Scientist: The target is a monooxygenase from Rhodobacterales, or possibly one domain of it.

Target sequence: MILALVQIPLSGPKRDHDAVAAQSLVSARFFRAVPGLRRKYYLNSEQGGGGVYEFATREDALAWFDGGWADWMQGRFGARPVLTLFDVPVVLDNVAAEVRVDGATVTPDWPEPPDEALARARPGWPLPTADQ

Starting binder: MEEALRRALARADEVIREIVEEARRIKRELERKGYPDIEEGIQLDLSIAVNAAKYLIVAAALEGVDFSEEEKEEVRRRVHERVKELLEELEREE

Predicted starting complex, target first:
Amino acid sequence: MILALVQIPLSGPKRDHDAVAAQSLVSARFFRAVPGLRRKYYLNSEQGGGGVYEFATREDALAWFDGGWADWMQGRFGARPVLTLFDVPVVLDNVAAEVRVDGATVTPDWPEPPDEALARARPGWPLPTADQ
Amino acid sequence: MEEALRRALARADEVIREIVEEARRIKRELERKGYPDIEEGIQLDLSIAVNAAKYLIVAAALEGVDFSEEEKEEVRRRVHERVKELLEELEREE
């Protein structure tokens, strides 16, 4: 699995939250069809915009990003995106209550965390279920 | 190749016009609501959407056909140039 971080510097003030949401939907319908794209987060910050892309494979991520994407954005929009690709060896997913190593769900042999950690994590802590 | 390219160019004409119209609609709505300094954001999202559409149009045109690398590059080039042409034309109409 590959996580791609895209940062796009903007010269103006931080964009309004509702404006970003409305504007982002123009592209979102196309990203639904991008091969291997599992998830995209549209980002807004004081330093600009961006996206976090979760791709199934490096090949899918490279197929998306190597096709002149950065040159297109710089030429068309006027700011060059900064791209960083990360290999993702391990995912802890507390919503699904699983750990994945290289994309495969594992059952780690973990000691119970200390009582101090459990006390801080108790609200909303997902617990593994024995019947899954 | 000729049929795949013809379909790709026709699809580009349809999709790019839809994207620009949608962006214009959103811009008018944001202006009506009084949001300041929206042009940079509109141009950012327009650029992202057009690039995503262009990528998918090319991917669809190349699917299921054993094109040479030279032929694939020609399809990419022709679609890219048509998309640029469409954007320039539509921007002059506004």

Colleague: All structures and effects on binding here come from prediction, not laboratory measurement.

Scientist: What would you expect the binder changes I48->L, A49->L, L56->K and L87->A to do to binding?

Colleague: Probably weaken it greatly. The binder no longer docks convincingly. The original residues cover a largely hydrophobic surface, including target F30, F31, V34 and W72. Leucine at 49 may crowd target V26 and S27, and lysine at 56 may bury a charge, but neither change is isolated.

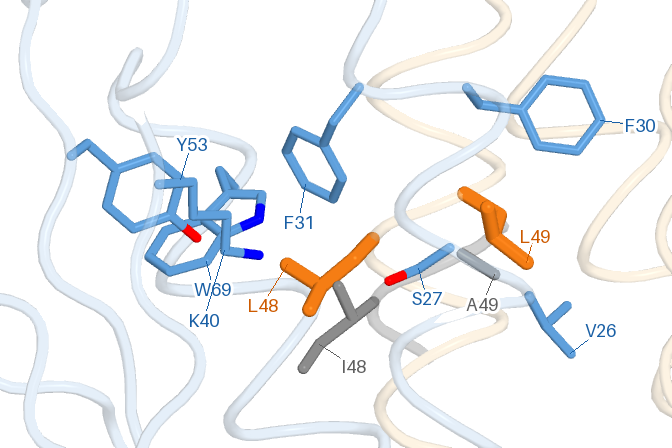
I48->L and A49->L near target V26, S27, F30 and F31, with old side chains gray, new ones orange and target residues blue. Only one of the repeated predictions is pictured each time, with dashes for its possible hydrogen bonds; the text goes by what most predictions agree on, which may be fewer bonds.

Scientist: Do V15->A, I26->S, Y35->I and E91->Q weaken or strengthen predicted binding?

Colleague: Neither; predicted binding is steady. The smaller A15 and S26 only graze target F30 and Q23. I35 keeps target D16 but loses D18, and Q91 replaces a salt bridge to target R76 with a hydrogen bond. New contacts, including a salt bridge from binder D45 to target R15, may compensate.

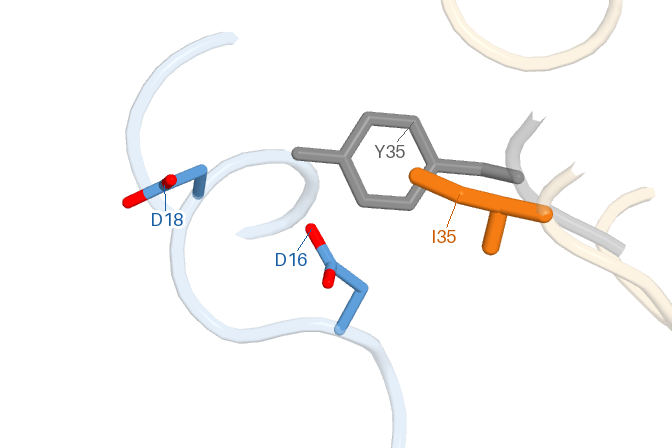
Y35->I beside target D16 and D18.

Scientist: Relative to the baseline, would I38->L and L56->I be expected to raise or lower binding?

Colleague: They would likely leave it unchanged. Loop position 38 touches the target only lightly with either residue. In the second helix, I56 loses target F30 but stays against A33 and V34, so a similar hydrophobic side chain seems tolerable.

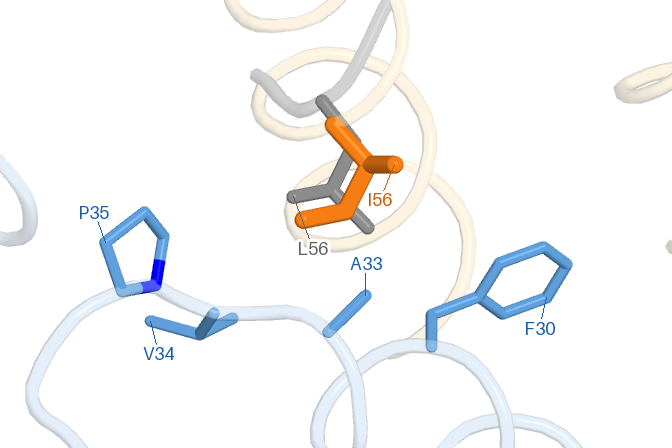
L56->I with target F30, A33, V34 and P35.

Scientist: What do you expect from E40->P and Y55->F?

Colleague: Probably no real difference, so the starting binder remains the baseline. Proline gives up E40's hydrogen bonds to target S11 and G12. Meanwhile F55, without tyrosine's hydroxyl, adds target V34 and P35 to its contacts with A63 and W64. A loss and a gain may cancel.

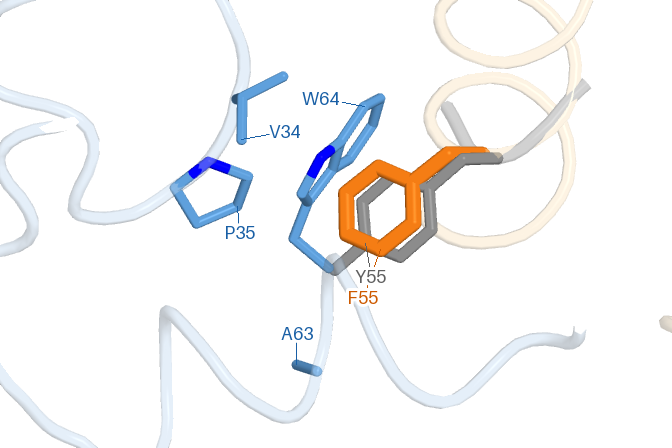
Y55->F among target V34, P35, A63 and W64.

Scientist: Do L87->R and E91->D strengthen predicted binding or weaken it?

Colleague: They weaken it, in the prediction. In the third helix, L87 lies against target W72 and R76, whereas arginine merely brushes W72 and may be repelled by R76. The shorter D91 loses the salt bridge to target R76, and binder E40 also lets go of target L10 and S11.

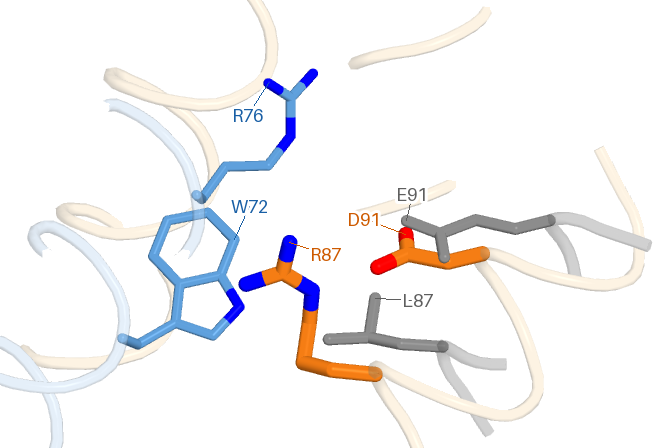
L87->R and E91->D near target W72 and R76.

Scientist: Would L30->V and A49->E be expected to raise or lower binding?

Colleague: Lower it sharply, most likely, with no reliable placement of the binder. Originally L30 meets target A19 and Q23, and A49 sits against target V26 and S27. Both leucine and glutamate at 49 accompany lost docking, which suggests little room there, although each comes with other changes.

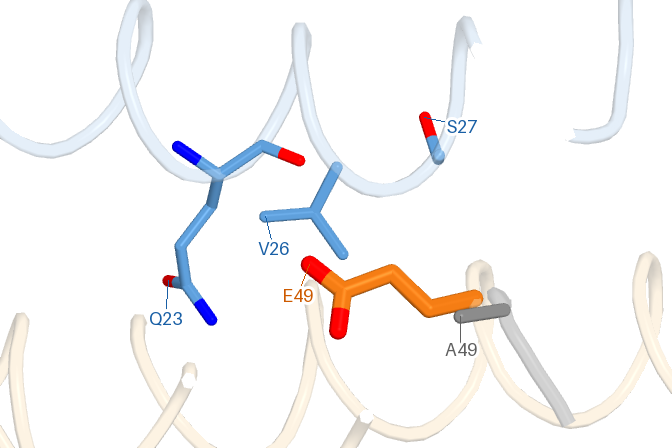
A49->E facing target Q23, V26 and S27.

Scientist: How about A23->F with Q43->S?

Colleague: They are predicted to strengthen binding, and this variant becomes the baseline. A23, in the first helix, makes no lasting contact, but phenylalanine reaches target Q23 and V26. S43 keeps glutamine's contact with target F77. Binder G41 and D45 also gain hydrogen bonds to target Q23. The ring plausibly fills a gap, though the credit can't be divided.

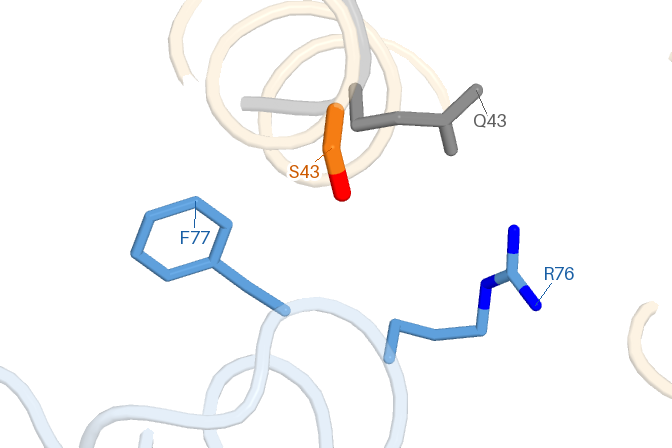
Q43->S beside target R76 and F77.

Scientist: Do E40->L and G41->A weaken or strengthen it?

Colleague: They weaken predicted binding greatly. Leucine still touches target L10 and F77 but cannot make glutamate's hydrogen bonds to target S11 and G12. A41 meets target R15 and loses glycine's backbone hydrogen bond to target Q23. Since the P40 variant holds steady without glutamate, the added methyl at 41 may share the blame.

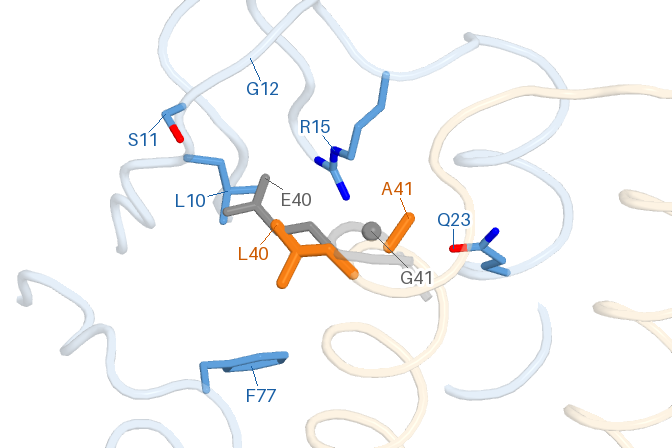
E40->L and G41->A near target L10, S11, G12, R15, Q23 and F77.

Scientist: Against that same baseline, would Y35->K and Y55->H be predicted to raise or lower binding?

Colleague: Raise it, most likely, and both carry forward. In the binder's loop, Y35 touches target D16, while lysine also forms a salt bridge with target D18, a natural match for this acidic patch. H55 keeps target W64 but loses A63. Binder G41 gains a backbone hydrogen bond to target R15.

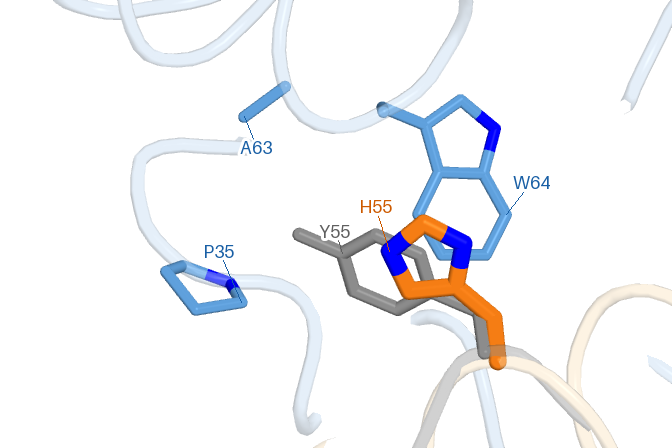
Y55->H with target P35, A63 and W64.

Scientist: What would you expect from F23->M, K35->Y, H55->Y and H80->M?

Colleague: I'd expect weaker binding. M23 keeps target V26 but loses Q23, and Y35 gives up the salt bridge to target D18. Positions 55 and 80 still touch target W64 and W72, respectively. The contacts point toward 23 and 35, without separating them.

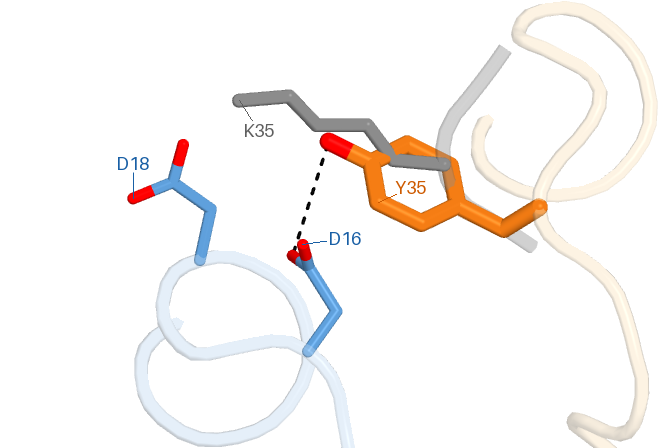
K35->Y beside target D16 and D18.

Scientist: Do E40->V and A53->L strengthen or weaken modelled binding?

Colleague: They weaken it greatly in the prediction. Valine loses the hydrogen bonds to target S11 and G12 and only skims target L10 and F77. L53 touches target F30 as alanine does, but binder V15 loses that ring, so the extra bulk may push the first helix away.

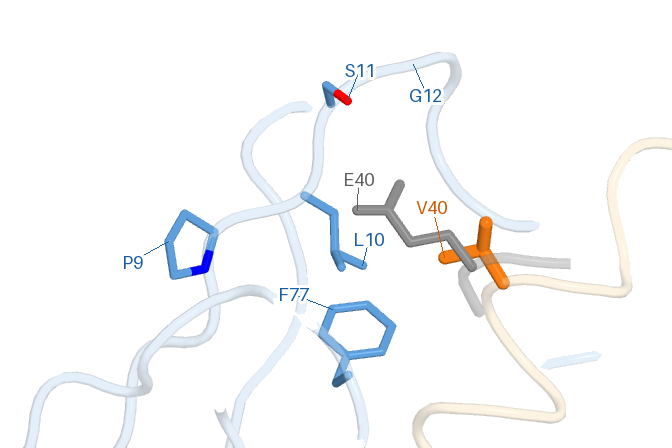
E40->V near target L10, S11, G12 and F77.

Scientist: Would D37->I and S47->L be expected to raise it or lower it?

Colleague: Lower it a great deal, most likely; no convincing complex forms. Loop residue D37 makes a salt bridge with target R15 and a hydrogen bond with target Q23, which isoleucine's side chain cannot supply. S47 sits close against target W72, M73 and R76, where leucine may not fit.

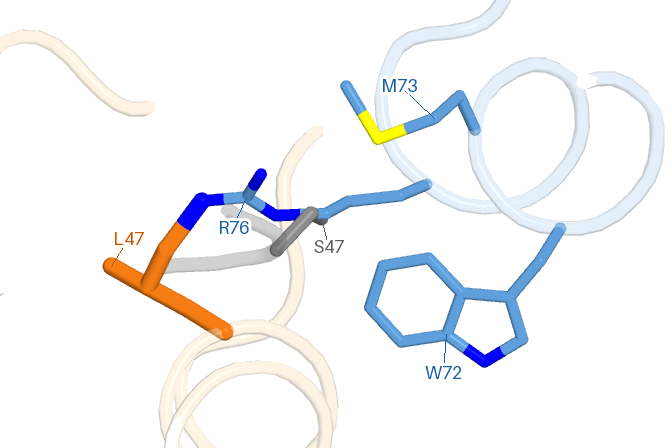
S47->L with target W72, M73 and R76.

Scientist: What should I48->R, N51->F, H55->F and A59->L do?

Colleague: They are expected to strengthen binding, making this the new baseline. Asparagine 51 touches only target W72, while phenylalanine adds W64, G68 and W69. F55 extends from target W64 to V34, P35 and A63, and L59 reaches target P35, which alanine misses. R48 keeps target F31 and trades M73 for S27 and Y42, despite the like charge of target K40 nearby. Broader hydrophobic coverage along the second helix plausibly helps.

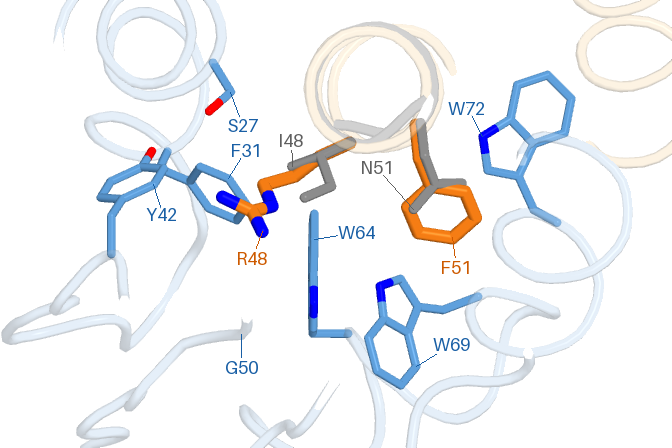
I48->R and N51->F among target S27, F31, Y42, W64, W69 and W72.

Scientist: Do F55->L and L87->E weaken or strengthen that?

Colleague: They weaken predicted binding. L55 retains only target W64 from the ring's wider patch. E87 gains a salt bridge with target R76 but loses leucine's contact with target W72. The charge pair apparently doesn't repay the lost hydrophobic contact.

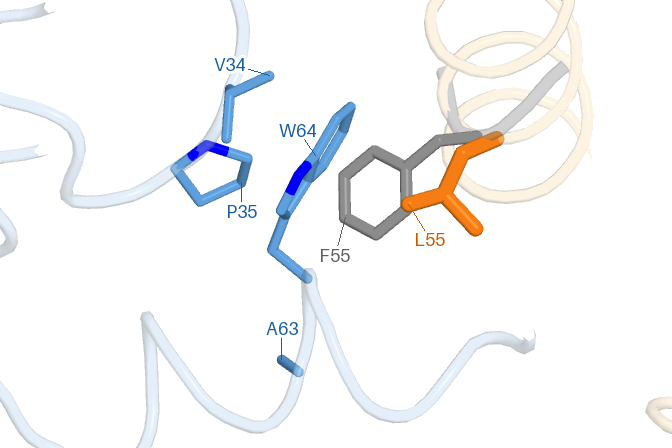
F55->L with target V34, P35, A63 and W64.

Scientist: Would K35->Y and R48->I be expected to raise or lower binding relative to the baseline?

Colleague: Lower it sharply, most likely, and the binder sits differently. Y35 touches target D18 and A22 without a salt bridge, and I48 has no lasting contact where arginine meets target S27, F31 and Y42. Isoleucine does make contact in earlier baselines, so its fit seems to depend on its neighbours.

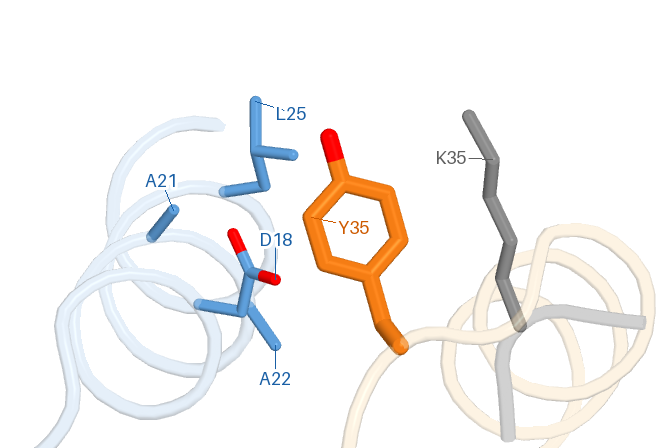
K35->Y near target D18, A21, A22 and L25, with the old binder laid onto the new pose.

Scientist: What do you expect of I19->K and L56->M?

Colleague: The prediction is far weaker binding, with the docking uncertain. I19 and L56 both rest on target F30, and L56 also meets target A33 and V34. Methionine is a fairly conservative replacement, so a charge against that ring is my likelier suspect, though this variant can't settle it.

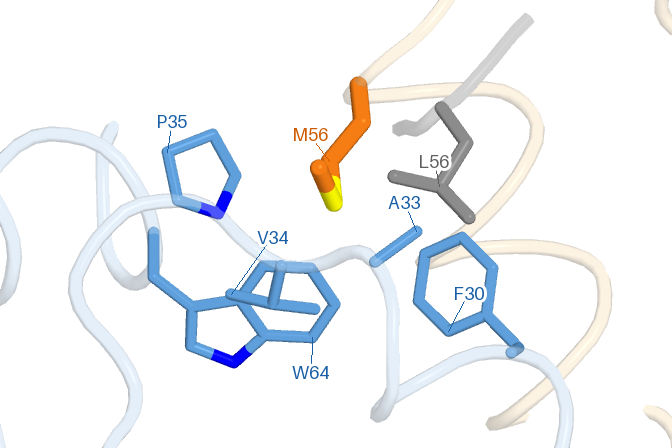
L56->M beside target F30, A33 and V34.

Scientist: Do I26->L and F51->Y weaken or strengthen computed binding?

Colleague: Neither; the prediction is steady, and the baseline stays. L26 meets target A22 and Q23 just as isoleucine does. Y51 keeps the target tryptophans, loses G68 and adds hydrogen bonds to the backbone of target W64 and W69. Those may only repay the cost of taking its hydroxyl out of water.

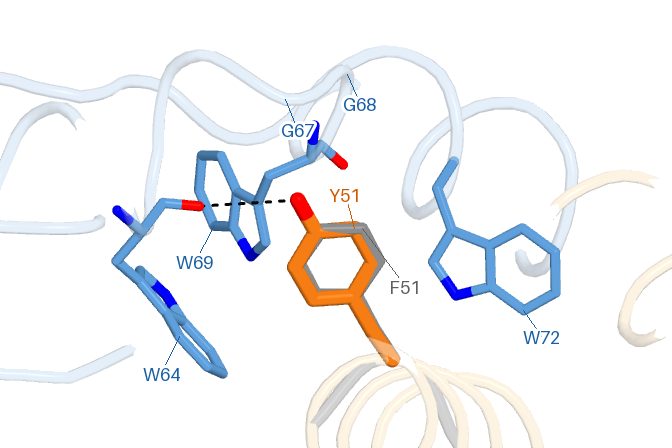
F51->Y among target W64, G68, W69 and W72.

Scientist: Which design comes out best overall?

Colleague: The one carrying A23->F, Y35->K, Q43->S, I48->R, N51->F, Y55->F and A59->L. It is predicted to bind far better than the start, with a confidently modelled interface.

Its sequence: MEEALRRALARADEVIREIVEEFRRIKRELERKGKPDIEEGISLDLSRAVFAAKFLIVLAALEGVDFSEEEKEEVRRRVHERVKELLEELEREE

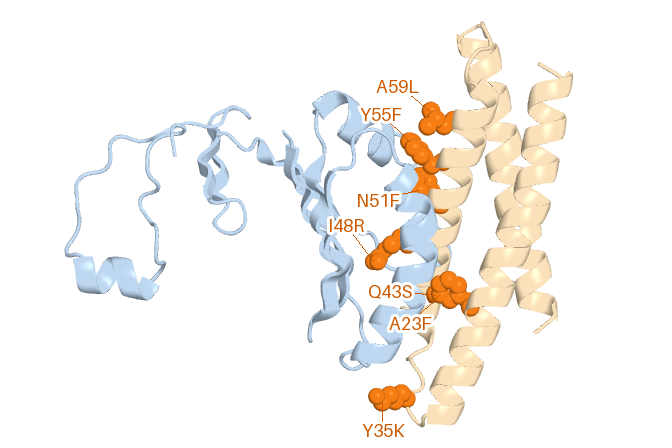
The whole final complex, with the target pale blue, the binder pale orange and side chains that differ from the start as orange spheres.

Scientist: So what does this target want from a binder?

Colleague: The predictions favor broad hydrophobic coverage, mainly from the second helix. That means aromatic rings at binder 51 and 55 against the target's W64, W69, W72 and V34, and aliphatic residues at 56 and 59 along target A33 to P35. Binder I19 covers target F30, F23 covers target V26, and L87 covers target W72. R48 seems to suit target S27, F31 and Y42 in this setting.

Around that surface, they favor matched polar partners: binder K35 for target D18, binder D37 and D45 for target R15 and Q23, and binder E40 for target S11 and G12.

They disfavor extra bulk at binder 41, 47, 49 and 53, charges at 19, 56 and 87, and aliphatic replacements for D37 or E40, although the P40 variant is tolerated. Because every variant combines changes, each preference remains an inference.